The starting design was a 65-residue minibinder of three helices, and the calculation could not place it reliably on its target, an AprI/Inh family metalloprotease inhibitor from Alphaproteobacteria. All structures and binding effects described here were predicted, and none was measured.

Target sequence: MKRLVLAFLAIATPAMAADKLAPPSKVQTMWGDVAVMNAKDEDPCSVTLFDDKVPGGYRITQYDGCDKAYPVMAKVKAWRVYTDGQMSFADSKGKDLIRFKGKEYHYFAIKKVDGIAKIYSAQEVAE

Starting binder: DLFLIALWVLIKRAKQDLKEDLSDEQIERIIKRLEKILEKIKNDEEYKEAYKQFQKILEKFKKKQ

Here is the predicted structure of the unmutated complex.
Amino acid sequence: MKRLVLAFLAIATPAMAADKLAPPSKVQTMWGDVAVMNAKDEDPCSVTLFDDKVPGGYRITQYDGCDKAYPVMAKVKAWRVYTDGQMSFADSKGKDLIRFKGKEYHYFAIKKVDGIAKIYSAQEVAE
Amino acid sequence: DLFLIALWVLIKRAKQDLKEDLSDEQIERIIKRLEKILEKIKNDEEYKEAYKQFQKILEKFKKKQ
């Protein structure tokens, strides 16, 4: 007497729509010099966001102390913007390492990584 | 104070730009930007140190012309 065990493993792999990248002009207010900050606005480190293409997105340069303050920044090789207006810092393969939402000069980490809570554009001061 | 943080970011960038081999057009754009920043913060006691730093940097760029 054998029981037929029909195990239907319906693993519904979520069909994730690929996030669509937008041109850097979507976040023009974030071009140039940007502070990377924790939730208390302490340990400012700075990056520069450029609009030239590099592997993984657009060119980002970092100044001394970013990777010491925030270890994930050692892996950051590019920045990007998505059609929904969110920004990310990514590795050279385009994998998001941290993602931000916001508007104009002020973007906030959706999920903190290494204590990074905000990015703030110095453009607000400069013009 | 986010404004002060932004000033520090811009000072750090301007010091790095002094080390770069820049075209005359790039230098002129930097000078104009520094002059705008100096005008915004002049006579503000809270930003007096930043003002001094920007002024020293501006003088160095003008010598590169």

Each mutant was built on the running best and compared with it. Replacements are always in the binder, and each contact names the binder's residue first and its target partner second.

The first mutant, K12E/R33K/K36V/K52L, changed residues in all three helices, none with a known partner. It was favored by the calculation and became the running best. Lys33 formed a salt bridge with the target's Asp33, Glu12 grazed Ser46 and Tyr63, Val36 brushed Glu127, and Leu52 had no regular partner. Shedding positive charge may have helped near acidic target residues, though no single replacement can be credited.

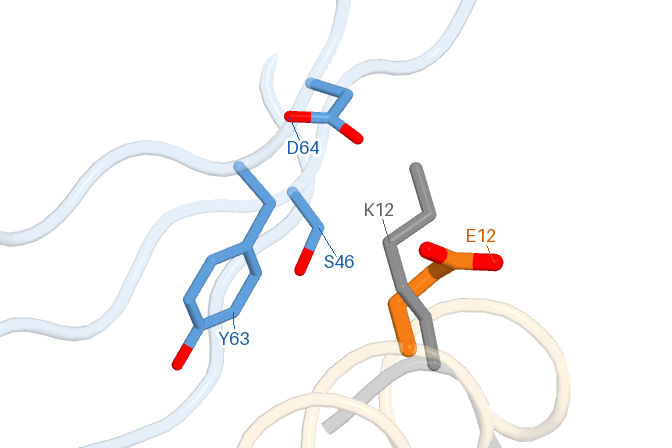
K12E beside target Ser46, Tyr63 and Asp64, with the old side chain gray, the new one orange and target residues blue. Here and below, any dashes link polar atoms that lie close in one sampled model; a bond that most other predictions lack is treated as absent in the text.

L2E/F3Y/R13E/Q16E altered helix 1, where Leu2 lay against Met37 and Tyr120, Phe3 against Val125, and Gln16 against Tyr63, while Arg13 paired with Asp33. The calculation strongly disfavored it and found no dependable binding position. Glu13 would probably repel Asp33, and Glu2 would bring charge onto a hydrophobic surface.

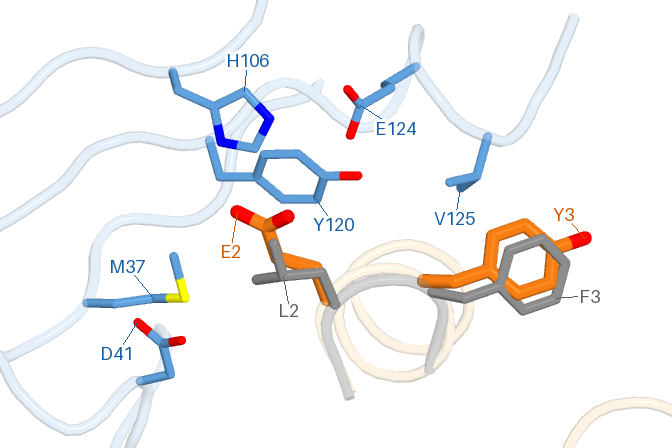
L2E and F3Y overlaid on the earlier pose, near target Met37, Tyr120 and Val125.

E12A/R13K/Q16R/K40I revisited the Arg13 and Gln16 contacts, along with Glu12, near Ser46, and Lys40, which skimmed Val125, Ala126 and Glu127. This mutant was heavily disfavored, and its placement became uncertain. Lysine preserved the charge at position 13, so arginine's flat, hydrogen-bonding tip may have mattered, although the other replacements could be responsible.

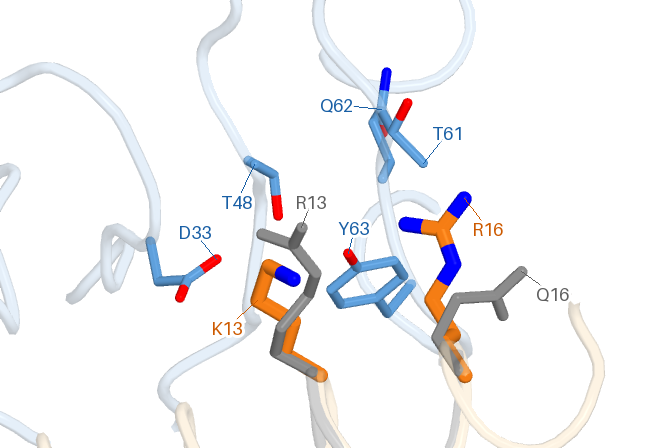
R13K and Q16R overlaid on the earlier pose, near target Asp33, Thr48 and Tyr63.

L2R/A6W/L10M/K40R changed Leu2 and Lys40 again, plus Ala6, nestled against Ala122 and Val125, and Leu10, against Asp33, Ala122 and Ala126. It too was strongly disfavored, with no clear docking. Tryptophan was probably too large for the space alanine had filled.

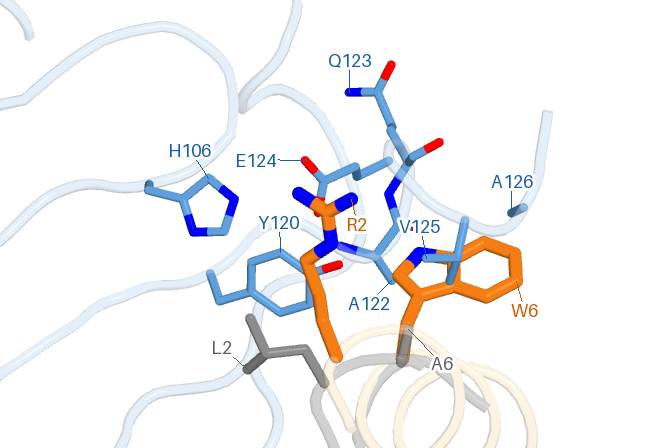
L2R and A6W overlaid on the earlier pose, near target Tyr120, Ala122 and Val125.

F3Y/A6Q/K33S/K40L replaced Phe3, Ala6 and Lys40, all near Val125, and Lys33, which paired with Asp33. The calculation disfavored it by a wide margin and could not settle its position. Glutamine may have crowded the Ala6 site, and serine could not supply a salt bridge.

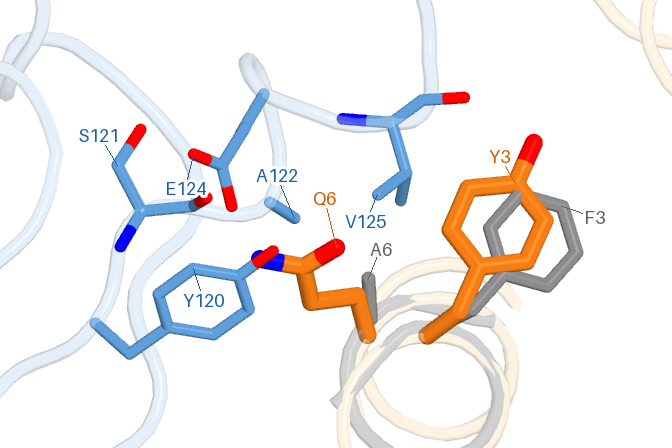
A6Q and F3Y overlaid on the earlier pose, near target Ala122 and Val125.

I11F/Q16Y introduced aromatic rings at Ile11, which had no regular partner, and Gln16, which rested on Tyr63. Strongly favored, it became the running best. Tyr16 lay against both Thr61 and Tyr63, and Arg13 gained contact with Phe50, while Phe11 stayed off the target. The broader ring at position 16 plausibly improved packing, but an indirect contribution from Phe11 could not be excluded.

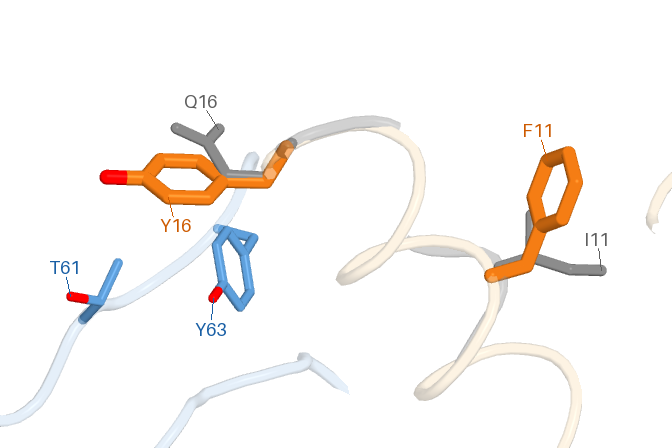
Q16Y and I11F, with target Thr61 and Tyr63.

Y16H/I30T/V36R/E45P changed Tyr16, on Thr61 and Tyr63, Val36, now grazing Ala126, and two residues away from the target. The calculation was indifferent, so the running best stayed. His16 kept only Tyr63, Arg36 still grazed Ala126, Arg13 lost Phe50, and Ile5 gained Asp41. Tyrosine was apparently not the only workable ring at position 16.

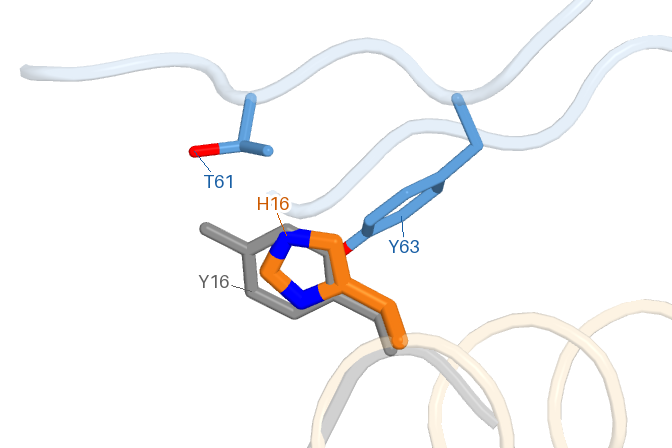
Y16H beside target Thr61 and Tyr63.

In F3Y/R13F/K33I/K40I, the outgoing Phe3 touched Val125, Arg13 and Lys33 both paired with Asp33, and Lys40 hydrogen-bonded to the backbone of Val125 and Glu127. The mutant was sharply disfavored and could not be placed with confidence. Leaving the target's Asp33 without these positive partners was a likely cause.

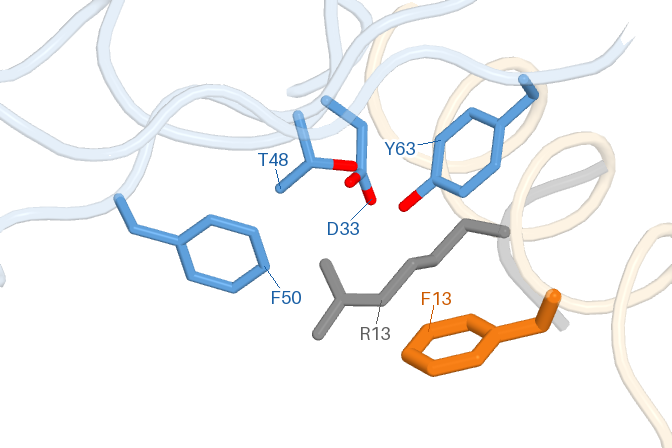
R13F overlaid on the earlier pose, near target Asp33, Thr48 and Phe50.

E12L/K40A replaced Glu12, which lay on Ser46, and Lys40, with its backbone partners. The calculation strongly disfavored the pair, leaving the binding position unresolved. Alanine could not reach those partners, but the contacts did not reveal which replacement was at fault.

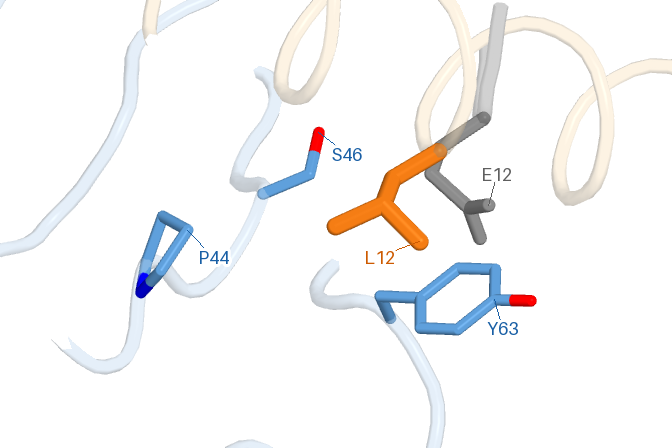
E12L near target Pro44, Ser46 and Tyr63.

R13L/Y16E exchanged Arg13, which spanned Asp33, Thr48 and Phe50, and Tyr16, on Thr61 and Tyr63. It was heavily disfavored, again without reliable docking. Leucine offered nothing polar to an aspartate and a threonine, and glutamate probably covered Tyr63 less well than a ring.

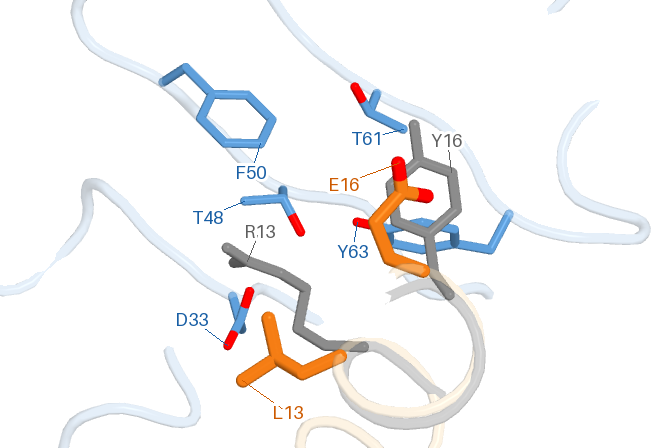
R13L and Y16E overlaid on the earlier pose, near target Asp33, Phe50 and Tyr63.

E12M/K63A changed Glu12, against Ser46, and Lys63, which lay off the interface in helix 3. The calculation favored it, making it the running best. Met12 only brushed Ser46, but Arg13 gave up its Asp33 salt bridge, gaining contact with Ser46 and Val47 and a hydrogen bond to Thr48. Leu2 lost Met37, and Leu10 lost Val125. The gain may have come from arginine's new seating, which therefore seemed to depend on more than charge.

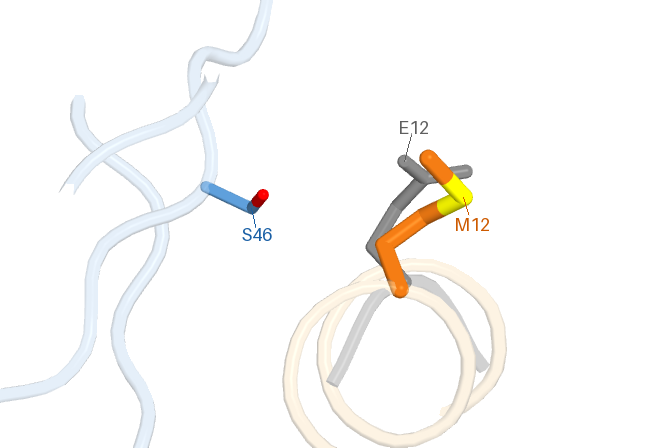
E12M beside target Ser46.

L10M/D17E/K33T/V36I touched both interface helices. Leu10 contacted Asp33, Ala122 and Ala126, Asp17 hydrogen-bonded to Thr48 and Thr61, Lys33 paired with Asp33, and Val36 rested on Ala126. The mutant was strongly disfavored and had no well-defined position. A longer acid might have misaligned the threonine hydrogen bonds, and Thr33 could not keep the salt bridge.

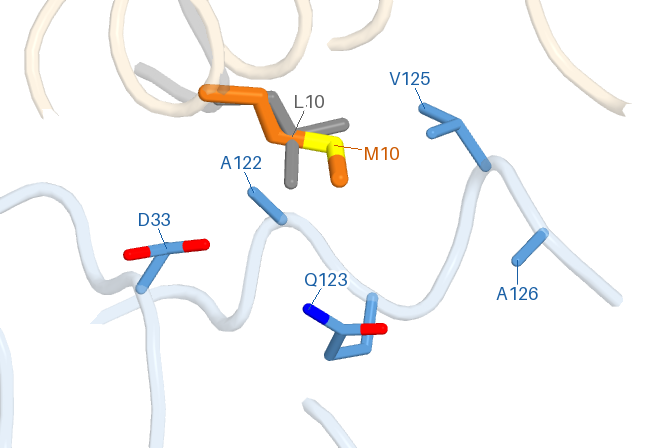
L10M near target Asp33, Ala122 and Ala126.

L2F/L10P/L22E/R29E replaced Leu2 on Tyr120, Leu10 on Ala122, the loop's Leu22 on Phe50, and Arg29, which hydrogen-bonded to the backbone of Gln28 and Trp31. The calculation disfavored it severely and could not dock it convincingly. Proline probably disrupted helix 1, while the glutamates suited neither an aromatic face nor backbone carbonyls.

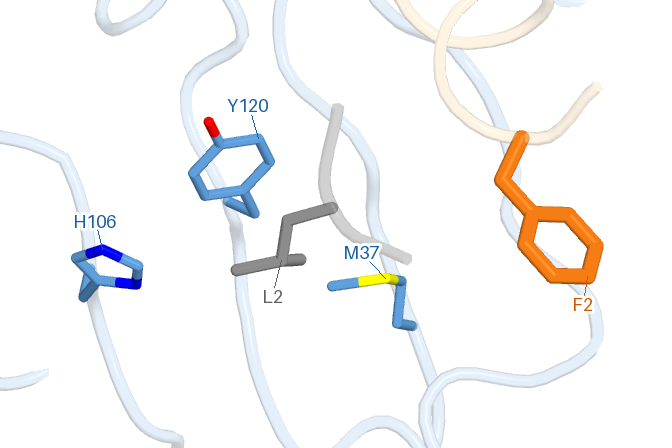
L2F overlaid on the earlier pose, near target Met37, His106 and Tyr120.

V9I/L10M changed neighbors in the middle of helix 1. Val9 fitted against Asp33, Val34, Ala35, Ser46 and Ala122, with Leu10 sharing Asp33 and Ala122. Conservative as it was, this mutant was strongly disfavored and lost its defined placement. The site seemed to demand an exact shape. L10M had appeared in other disfavored mutants, but never alone.

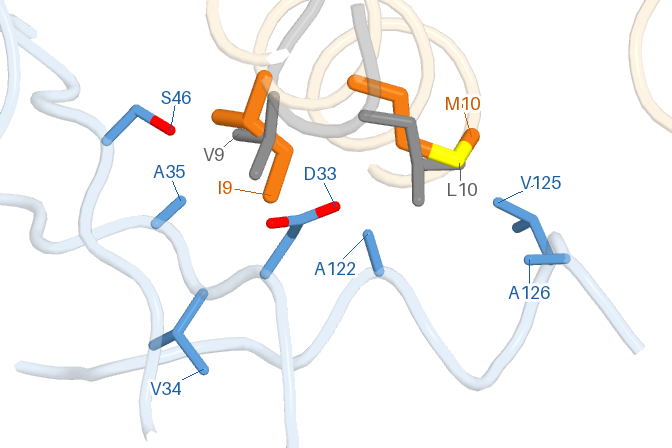
V9I and L10M near target Asp33, Val34, Ala35 and Ala122.

L2V/R13D/R29M/K33V shortened Leu2, on Tyr120, and replaced three basic residues. Arg13 hydrogen-bonded to Ser46, Thr48 and Thr61, Arg29 to the Gln28 and Trp31 backbone, and Lys33 paired with Asp33. The calculation heavily disfavored it, and its position was again uncertain. Losing these donors while adding an acid near the target's Asp33 offered a likely explanation.

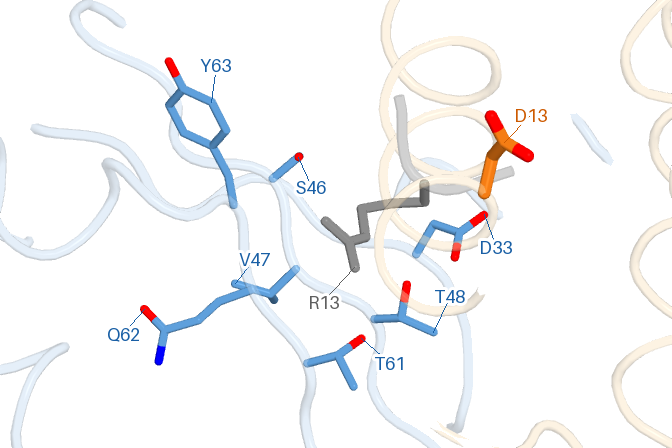
R13D overlaid on the earlier pose, near target Asp33, Ser46, Thr48 and Thr61.

L4G/M12E/L18V/K40L altered Leu4 and Leu18, both off the target, Met12, grazing Ser46, and Lys40, hydrogen-bonded to the Val125 backbone. It was favored and took over as the running best. Glu12 brushed Ser46, Leu40 brushed Val125, and Gly4 and Val18 had no regular partners. These contacts did not explain the gain, but they suggested that Lys40 was dispensable, despite its replacement in several disfavored mutants.

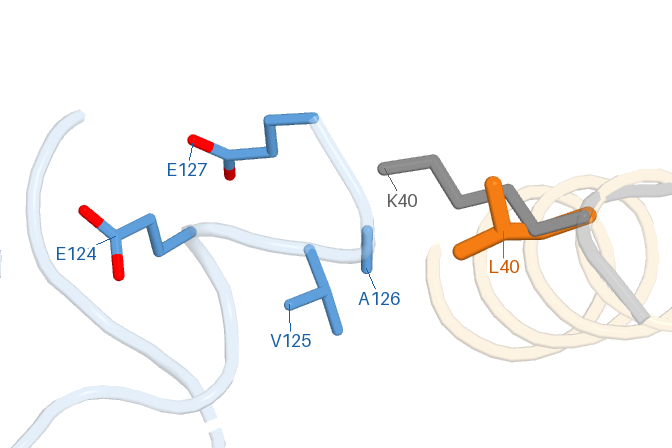
K40L near target Val125, Ala126 and Glu127.

K19E/E20Q/Q26E/V36R changed the unpartnered Lys19, Glu20, which paired with Arg59, Gln26, which lay on Trp31 and hydrogen-bonded to Asp51 and Asp52, and Val36, on Ala126. The calculation neither favored nor disfavored it, and the running best was kept. The binder shifted, Gln20 and Glu26 came away from the target, and Arg13 lost its hydrogen bonds to Ser46. Arg36 bonded to the Glu127 backbone, Leu2 regained Met37, and Leu10 traded Asp33 for Ala126, which perhaps offset the losses.

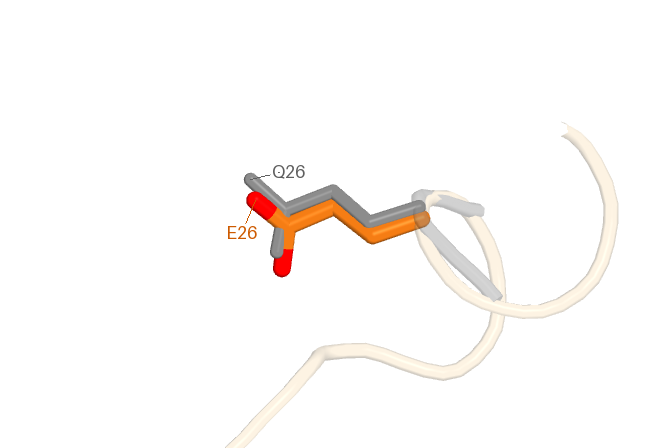
Q26E with the old binder overlaid on the new pose and no target residue close enough to draw.

W8F/Q26E combined that replacement of Gln26 with a smaller ring at Trp8, which covered Pro44, Cys45 and Ser46. It was disfavored and was not kept. The binder shifted, Phe8 no longer reached Ser46, and Glu26 disengaged, plausibly repelled by Asp51 and Asp52. Arg13 again lost its Ser46 hydrogen bonds, although Leu2 gained Met37, Ile5 gained Pro44, and Leu10 traded Asp33 for Ala126. Since Q26E had also appeared in a neutral mutant, the smaller ring or the absence of Arg36 may have made the difference.

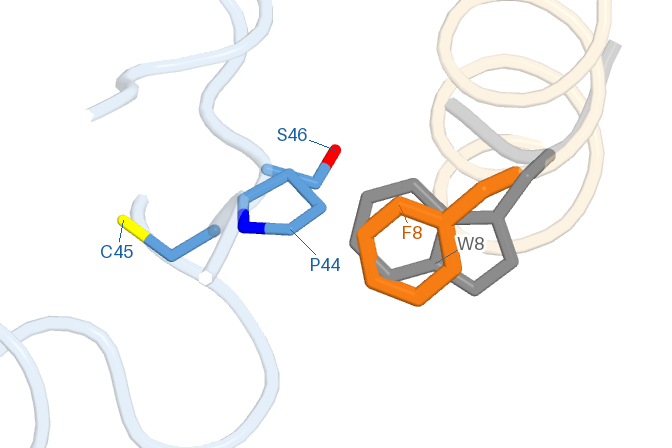
W8F beside target Pro44, Cys45 and Ser46.

The best design overall was the one produced by L4G/M12E/L18V/K40L. It carried L4G/I11F/K12E/Q16Y/L18V/R33K/K36V/K40L/K52L/K63A relative to the start, was strongly favored over it, and had a confidently predicted interface.

Final binder: DLFGIALWVLFERAKYDVKEDLSDEQIERIIKKLEVILELIKNDEEYKEAYLQFQKILEKFKAKQ

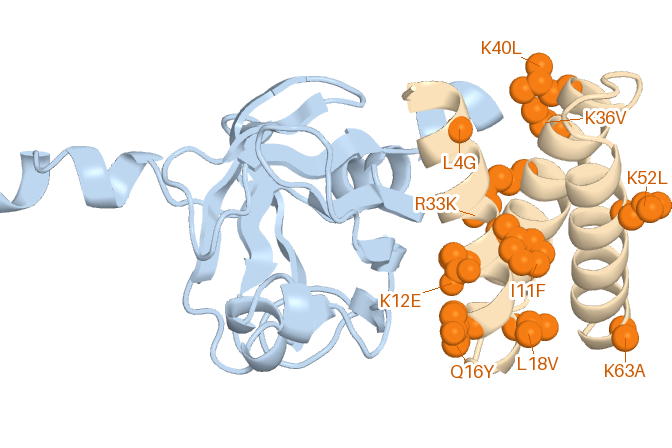
The final complex, with the target pale blue, the binder pale orange and side chains that differ from the start as orange spheres.

For this target, the predictions favored a closely fitted hydrophobic face on helix 1: Leu2 on Tyr120, Phe3 on Val125, Ile5 on Met37, a small Ala6 against Ala122 and Val125, a broad Trp8 over Pro44 to Ser46, and Val9 and Leu10 between Asp33 and Ala122. Further along they favored polar side chains, with Arg13 hydrogen-bonding to Ser46, Thr48 and Thr61, and the short Asp17 to both threonines. A ring at position 16 accompanied a large gain, although it was not among the final design's main contacts.

In the loop, Glu20 paired with Arg59 and Leu22 covered Phe50. Helix 2 supplied donors and positive charge, with Gln26 at Asp51 and Asp52, Arg29 at Trp31 and Glu127, and Lys33 at Asp33, while Val36 and Ile37 rested on Ala126. Binder positions 12, 36 and 40 accepted more than one kind of side chain.

Because replacements always came in groups, the cautions remain inferences. The predictions favored keeping Arg13, Lys33 and the large ring of Trp8, and avoiding extra bulk at positions 6 and 9, methionine or proline at 10, charge at 2, tyrosine at 3, and added acids facing the target's aspartates.